The target is a ferrous iron transporter FeoA-like domain-containing protein from Alphaproteobacteria.

Target sequence: MRKIPTSLDQLANRQRAVISGFLAAHGGLTQKLREIGFAEGDEVEILHRGLIGGSPLSVRLNRCIIALRKTEASQIQVVCVS

Starting minibinder sequence: MEILELKNNKAIFKNKLGLEVEFIYEDGDLLPDFAGDSSIDSIKVSSSEEPEYFDVTVYFEKDGKTYTTTFKIKKPQ

A model of the two together, with the target as the first chain:
Amino acid sequence: MRKIPTSLDQLANRQRAVISGFLAAHGGLTQKLREIGFAEGDEVEILHRGLIGGSPLSVRLNRCIIALRKTEASQIQVVCVS
Amino acid sequence: MEILELKNNKAIFKNKLGLEVEFIYEDGDLLPDFAGDSSIDSIKVSSSEEPEYFDVTVYFEKDGKTYTTTFKIKKPQ
């Protein structure tokens, strides 16, 4: 069964989405992600994935590029634009 | 502040803590690759106040604590 992406790690290359929230109320990881710049309402786009395991991901966020691991990206909820 | 230059659209950051990150410049974007370094959580690349540089921040863990290190990469000419 194919699934519509609901988290950042599930997006395909060049797929754009808007951040809708964070999966866990876990303060440490969510706080780190917010400090690096992830926020609800911001548009994200996958630019690149590593060849092995699709990690790390390089994501365009506003005027920055953030590279993060698949496990961190999975905590960022998204709604696809297209 | 450490400043790296790209050679053949690539740069490598290494430090005395054992971090190693390769950067590849493609189509105006600097793309980090740290698949081989499990201590690195994430990397942020932004444009510096000085337009000829990228600002790079590496977020990493050691002994259960999170640290950051920051350096610049000079944009290709």
């Amino acid at each position: 069964m194919r699934k519509i992406p609901t988290s950042l790690d599930q997006l395909a290359n060049r797929q754009r989405a808007v951040i809708s929230g964070f999966l866990a109320a876990h303060g440490g990881l969510t706080q780190k992600l917010r400090e690096i710049g992830f926020a609800e309402g911001d548009e994200v786009e996958i630019l690149h994935r590593g060849l092995i395991g699709g990690s790390p991901l390089s994501v365009r966020l506003n005027r920055c590029i953030i590279a993060l691991r698949k496990t961190e990206a999975s905590q960022i909820q998204v709604v696809c634009v297209s | 502040m450490e400043i790296l230059e790209l050679k053949n659209n690539k740069a490598i950051f290494k430090n005395k803590l054992g971090l190693e990150v390769e950067f590849i410049y493609e189509d105006g974007d600097l793309l980090p690759d740290f698949a081989g370094d499990s201590s690195i959580d994430s990397i942020k690349v932004s444009s510096s106040e000085e337009p000829e540089y990228f600002d790079v921040t590496v977020y990493f863990e050691k002994d259960g604590k999170t640290y950051t290190t920051t350096f610049k990469i000079k944009k290709p000419q």

All structures and outcomes here are computed predictions, with no experiment to confirm them.

The first step, Asp33→Glu in the binder's third strand, scores above the starting design. The aspartate only grazes target Pro56, whereas the glutamate hydrogen-bonds to target His48. Its extra methylene probably supplies the reach, and although binder Phe34 loses contact with target Ala67 and Leu68, this design becomes the incumbent.

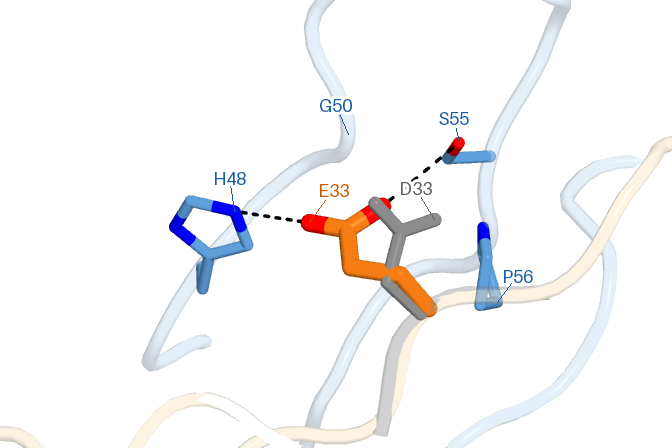
Asp33→Glu, with the old side chain in gray, the new one in orange, and target His48, Gly50, Ser55 and Pro56 in blue. Each close-up shows one of several predicted models, with close polar atoms joined by dashes; the text follows the consensus of the predictions, so the two can differ.

Leu31→Val in the third strand, with Asp37→Asn in the following loop, is a predicted loss. Leucine rests against target Leu47 and His48, while the shorter valine reaches only His48. Binder Asn37 gains a backbone hydrogen bond with target Arg69, so reduced nonpolar contact is the likelier cost.

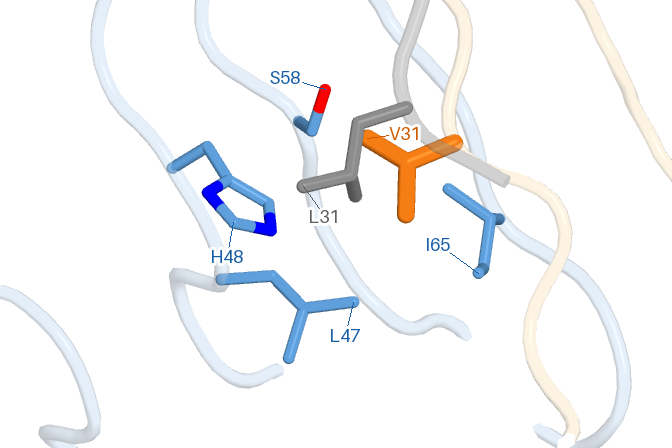
Leu31→Val beside target Leu47, His48, Ser58 and Ile65.

Thr66→Asp, in the sixth strand, scores level with the incumbent and is not kept. A hydrogen bond to target Lys32 becomes a salt bridge with some packing. The cost of stripping water from the charges may cancel their attraction.

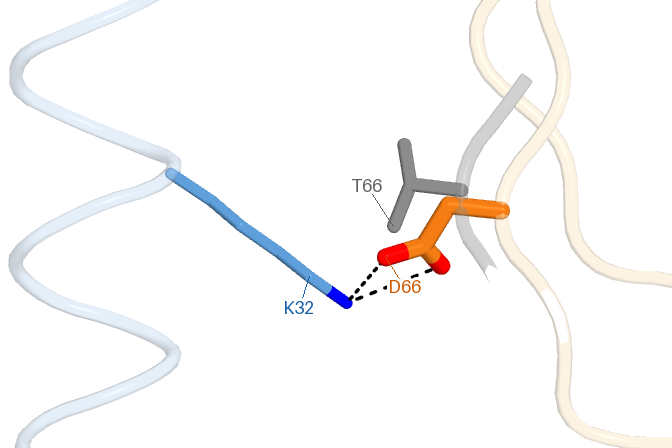
Thr66→Asp next to target Lys32.

Asp29→Tyr and Glu33→Gln, both in the third strand, are together expected to hurt. Tyrosine keeps contact with target Ile65 and adds Leu47 but forfeits the salt bridge to target Arg60, while glutamine loses the hydrogen bond to target His48. Removing either acid could account for the decline.

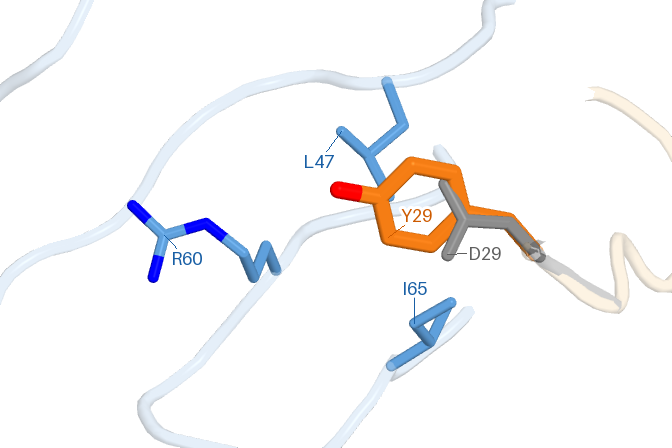
Asp29→Tyr with target Leu47, Arg60 and Ile65.

Asp29→His, paired with Ser46→Phe in the fourth strand, scores far below the incumbent. Histidine retains neither the salt bridge to target Arg60 nor firm contact with Ile65, and the phenylalanine's new packing against target Arg63 and Cys64 does not rescue the pair. This again suggests that the target's Arg60 favors an acidic partner, though the change is not isolated.

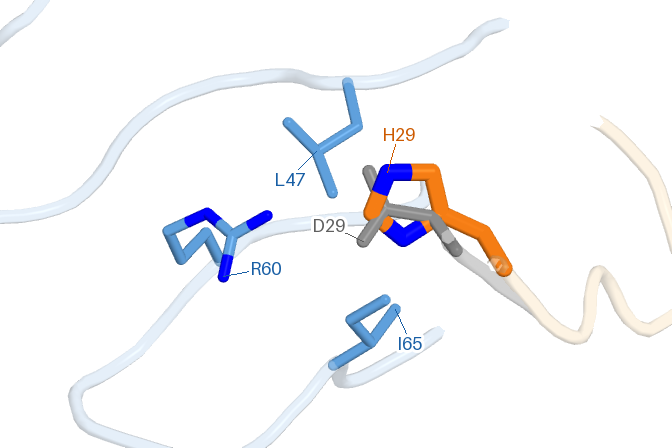
Asp29→His near target Leu47, Arg60 and Ile65.

Phe34→Gly, in the third strand, brings a large predicted loss. The ring lies against target Pro56 and Arg69, whereas glycine makes no lasting contact. Binder Ser42 also leaves target Leu68, and binder Glu61 loses its salt bridge to target Lys32. The position appears to need bulk, and glycine may loosen the strand as well.

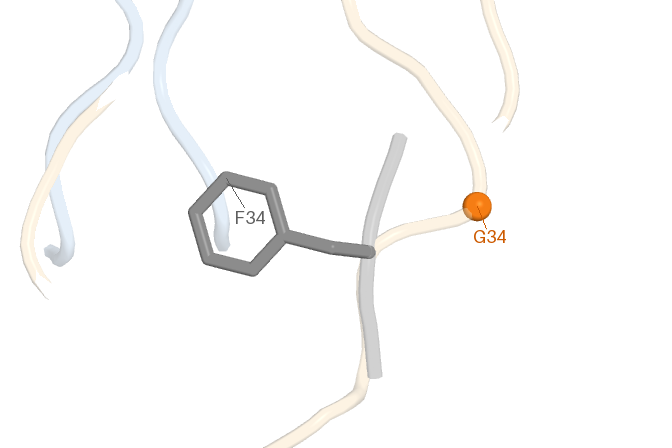
Phe34→Gly, with the old binder overlaid on the new pose and no target residue near enough to draw.

Val45→Ile in the fourth strand, with Glu61→Asp in the fifth, is inferior by the score. Isoleucine preserves the backbone pairing with target Ile65 without adding contact, and the shorter acid falls out of salt-bridge range of target Lys32. Meanwhile binder Phe34 gains contacts with target Ala67 and Arg69. The contacts leave the cause unsettled.

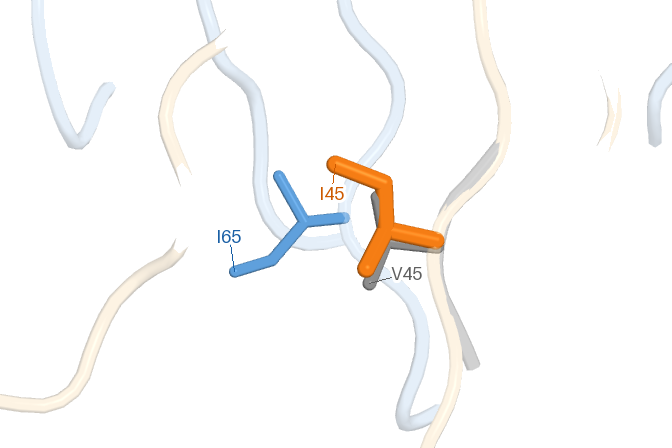
Val45→Ile alongside target Ile65.

The next step combines Glu33→Tyr with Ile43→Tyr in the fourth strand and scores below the incumbent. The tyrosines keep the hydrogen bonds to target His48 and Ala67, respectively, and add packing there. Nearby contacts rearrange, however: binder Ile40 switches its backbone hydrogen bond from target Arg69 to Lys32, and binder Ser42 leaves target Leu68. Accommodating the rings may cost more than they contribute.

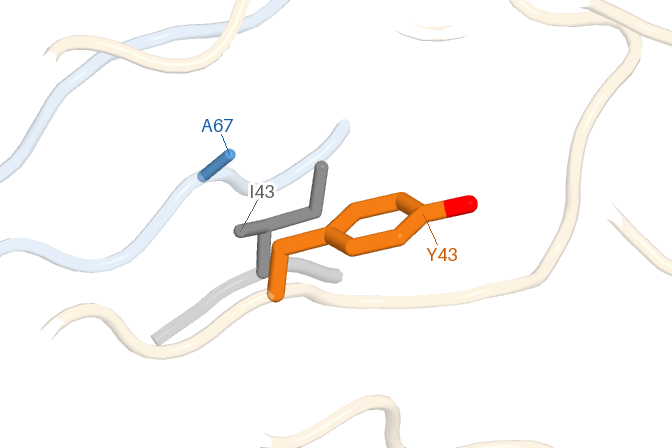
Ile43→Tyr alongside target Ala67.

Val21→Ile in the second strand and Ser42→Thr in the fourth give a predicted loss. Neither residue at binder position 21 engages the target. Threonine exchanges contact with target Leu68 for Ile36 and hydrogen-bonds to target Lys32 and Glu72. Elsewhere, binder Phe34 parts from target Arg69 and binder Glu61 loses its salt bridge, so the new polar bonds may come at the expense of the surrounding fit.

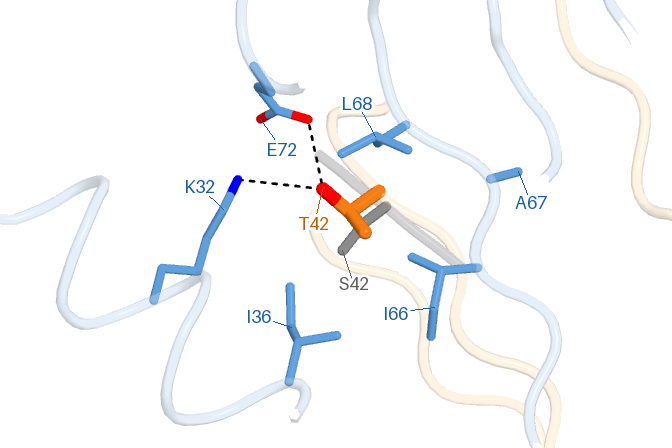
Ser42→Thr among target Lys32, Ile36, Leu68 and Glu72.

Pro32→Val with Phe34→Tyr, both in the third strand, is superior by the score and becomes the incumbent. Valine keeps proline's contact with target Ala67, adds Pro56 and makes a backbone hydrogen bond to target Ser58. The neighboring ring moves from target Pro56 and Arg69 to Ile52. Binder Glu33 now pairs its backbone with target Leu51, and binder Ile24 meets target His48, although binder Ser42 and Tyr59 lose their packing. Replacing proline frees a backbone NH and plausibly lets the strand settle against the target, but the credit belongs to the pair.

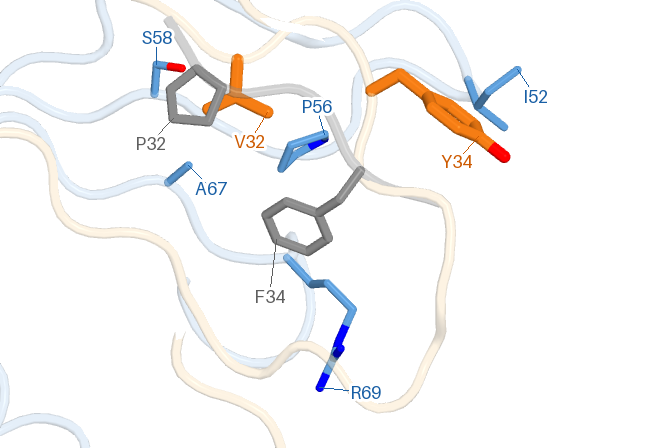
Pro32→Val and Phe34→Tyr with target Ile52, Pro56, Ser58, Ala67 and Arg69.

Tyr34→Leu together with Ser42→Phe yields a predicted gain, and both changes carry forward. Leucine contacts target Leu51 as well as Ile52, an aliphatic match for that loop. Where serine only skims the surface, phenylalanine nestles against target Lys32, Leu33, Leu68 and Glu72. Binder Lys44 trades its hydrogen bond to target Ile36 for packing, and binder Tyr59 returns to the same residue. Greater nonpolar burial is a likely explanation, though neither change is tested alone.

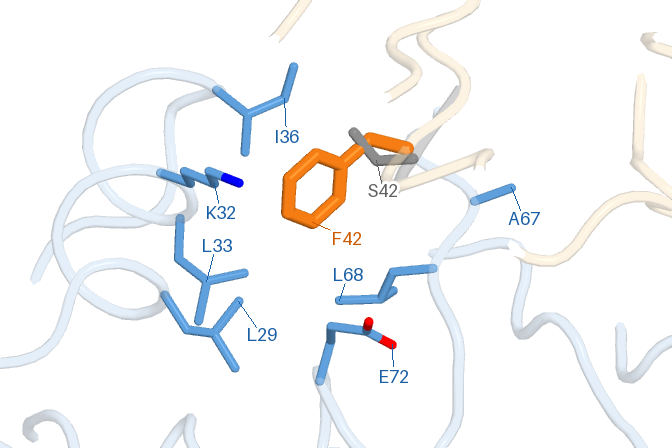
Ser42→Phe among target Leu29, Lys32, Leu33, Ile36, Leu68 and Glu72.

Leu31→Ala, with Ile40→Thr in the loop before the fourth strand, is expected to hurt. Alanine keeps target His48 but gives up Leu47 and Ser58, echoing the earlier valine. Threonine preserves the backbone hydrogen bond to target Arg69, yet binder Phe42 slips from target Lys32, Leu33 and Leu68 toward Ile36. Either loss of packing could be responsible.

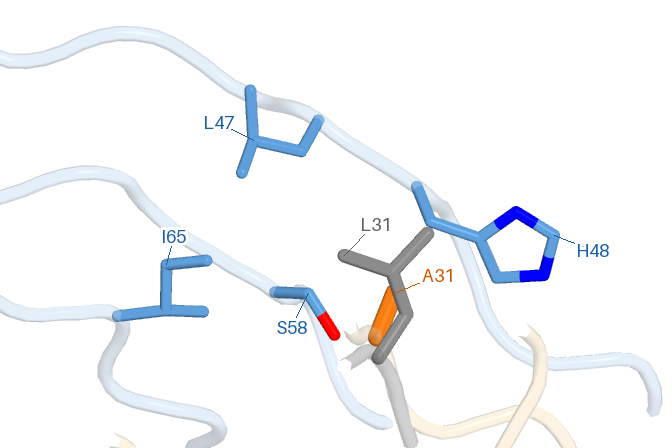
Leu31→Ala beside target Leu47, His48, Ser58 and Ile65.

With Val32→Ser and Val45→Ile, the design scores far below the incumbent. Serine loses all of valine's contacts with target Pro56, Ser58 and Ala67, while isoleucine maintains the backbone pairing with target Ile65. The binder repositions, pulling its Asp29 away from target Arg60 and Ile65. A nonpolar residue at binder position 32 may anchor the strand, though the isoleucine could share the blame.

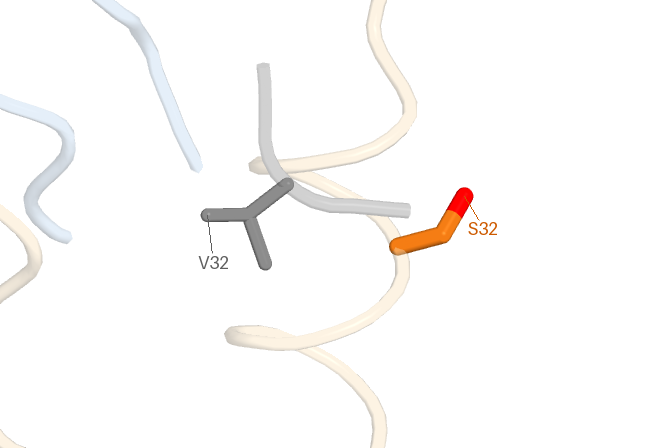
Val32→Ser, with the old binder superimposed on the new pose and no target residue within drawing distance.

Ala35→Gly, in the third strand, leaves the score essentially unchanged, and alanine stays. Both residues merely brush target Pro56, so the methyl group seems to contribute little.

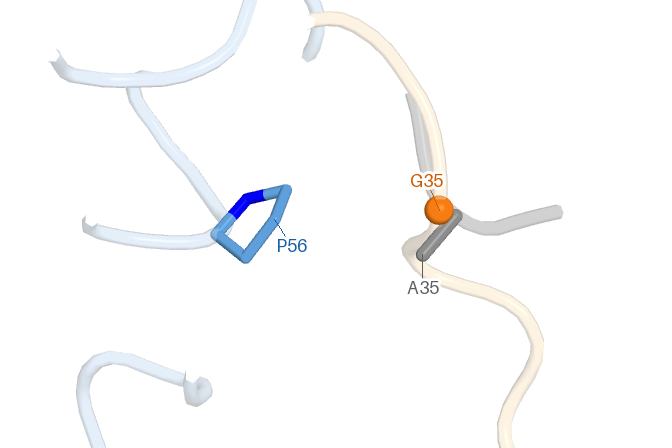
Ala35→Gly near target Pro56.

Glu61→Lys, in the fifth strand, roughly ties the incumbent and is not adopted. The salt bridge to target Lys32 gives way to two neighboring positive charges. Tolerance of this reversal suggests that the bridge is worth little here, and it casts doubt on blaming its absence for earlier losses.

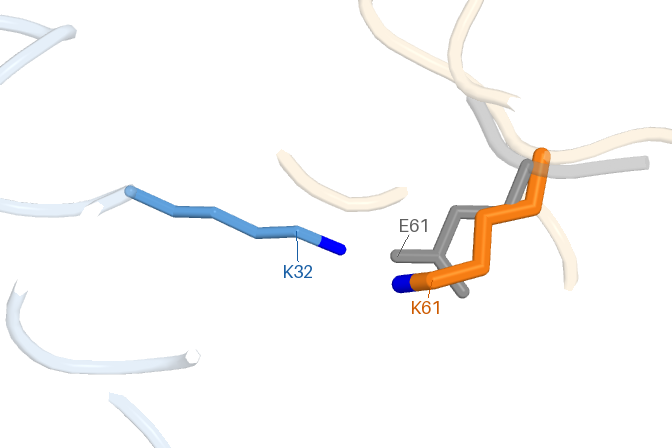
Glu61→Lys next to target Lys32.

Ser38→Gln in the loop and Val45→Trp in the fourth strand amount to a predicted loss. Glutamine gains a backbone hydrogen bond with target Arg69, and tryptophan keeps the strand pairing while spreading over target Ser58, Ile65 and Ala67. However, binder Asp29 loses target Ile65 and binder Leu31 loses target Ser58, suggesting that the large ring displaces its own neighbors.

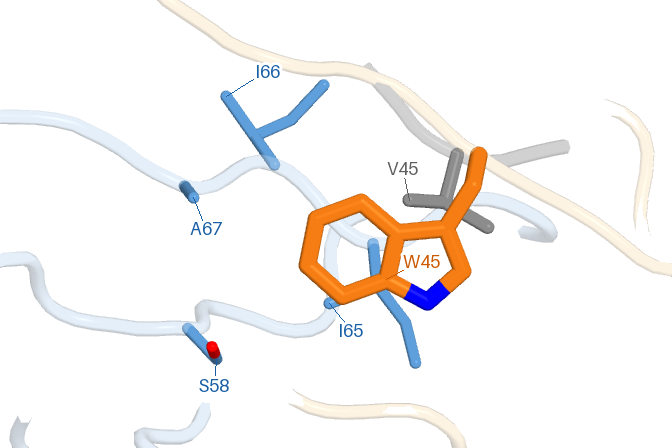
Val45→Trp with target Ser58, Ile65, Ile66 and Ala67.

Ser38→Glu, combined with Tyr59→Val in the fifth strand, is inferior by the score. Glutamate also gains a backbone hydrogen bond with target Arg69, but valine cannot reach target Ile36 as tyrosine does. Binder Phe42 shifts toward that residue and away from target Lys32, Leu33 and Leu68, so the tyrosine may help hold it in place.

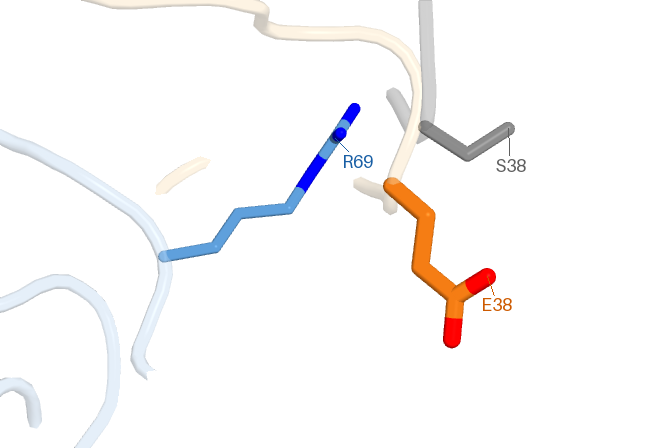
Ser38→Glu near target Arg69.

The best design overall carries Pro32→Val, Asp33→Glu, Phe34→Leu and Ser42→Phe. It scores far above the start, and its interface is predicted with confidence.

Final sequence: MEILELKNNKAIFKNKLGLEVEFIYEDGDLLVELAGDSSIDFIKVSSSEEPEYFDVTVYFEKDGKTYTTTFKIKKPQ

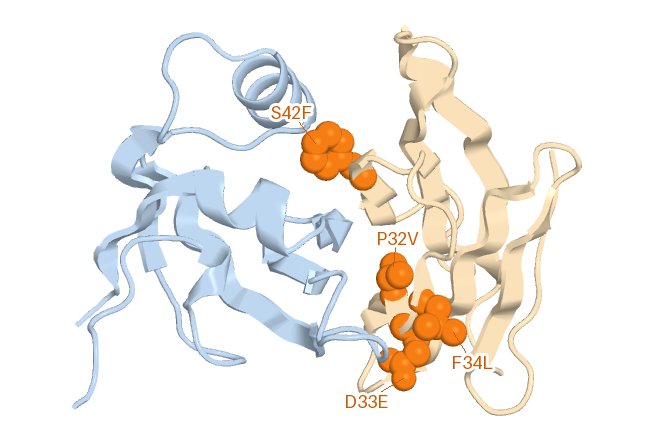
The final complex, with the target pale blue, the binder pale orange and side chains that differ from the start as orange spheres.

The predictions favor a binder that meets this target with two strands. On the third strand, they prefer an acid at position 29 facing target Arg60, leucine at 31 against target Leu47 and His48, and valine at 32 over target Pro56 and Ala67. Glutamate at 33 reaches target His48, and a sizeable hydrophobic residue at 34 covers target Leu51 and Ile52. On the fourth strand, binder Ile43 and Val45 pair through their backbones with target Ala67 and Ile65, while binder Phe42 sits against target Leu33 and Leu68. Binder Lys44 and the fifth strand's Tyr59 cover target Ile36.

The predictions disfavor glycine at binder position 34. On the less certain evidence of paired changes, they also disfavor removing the acid at 29, shortening 31 or 59, placing serine at 32, and enlarging 43 or 45. Charge pairing with target Lys32 from binder position 61 or 66 makes little predicted difference.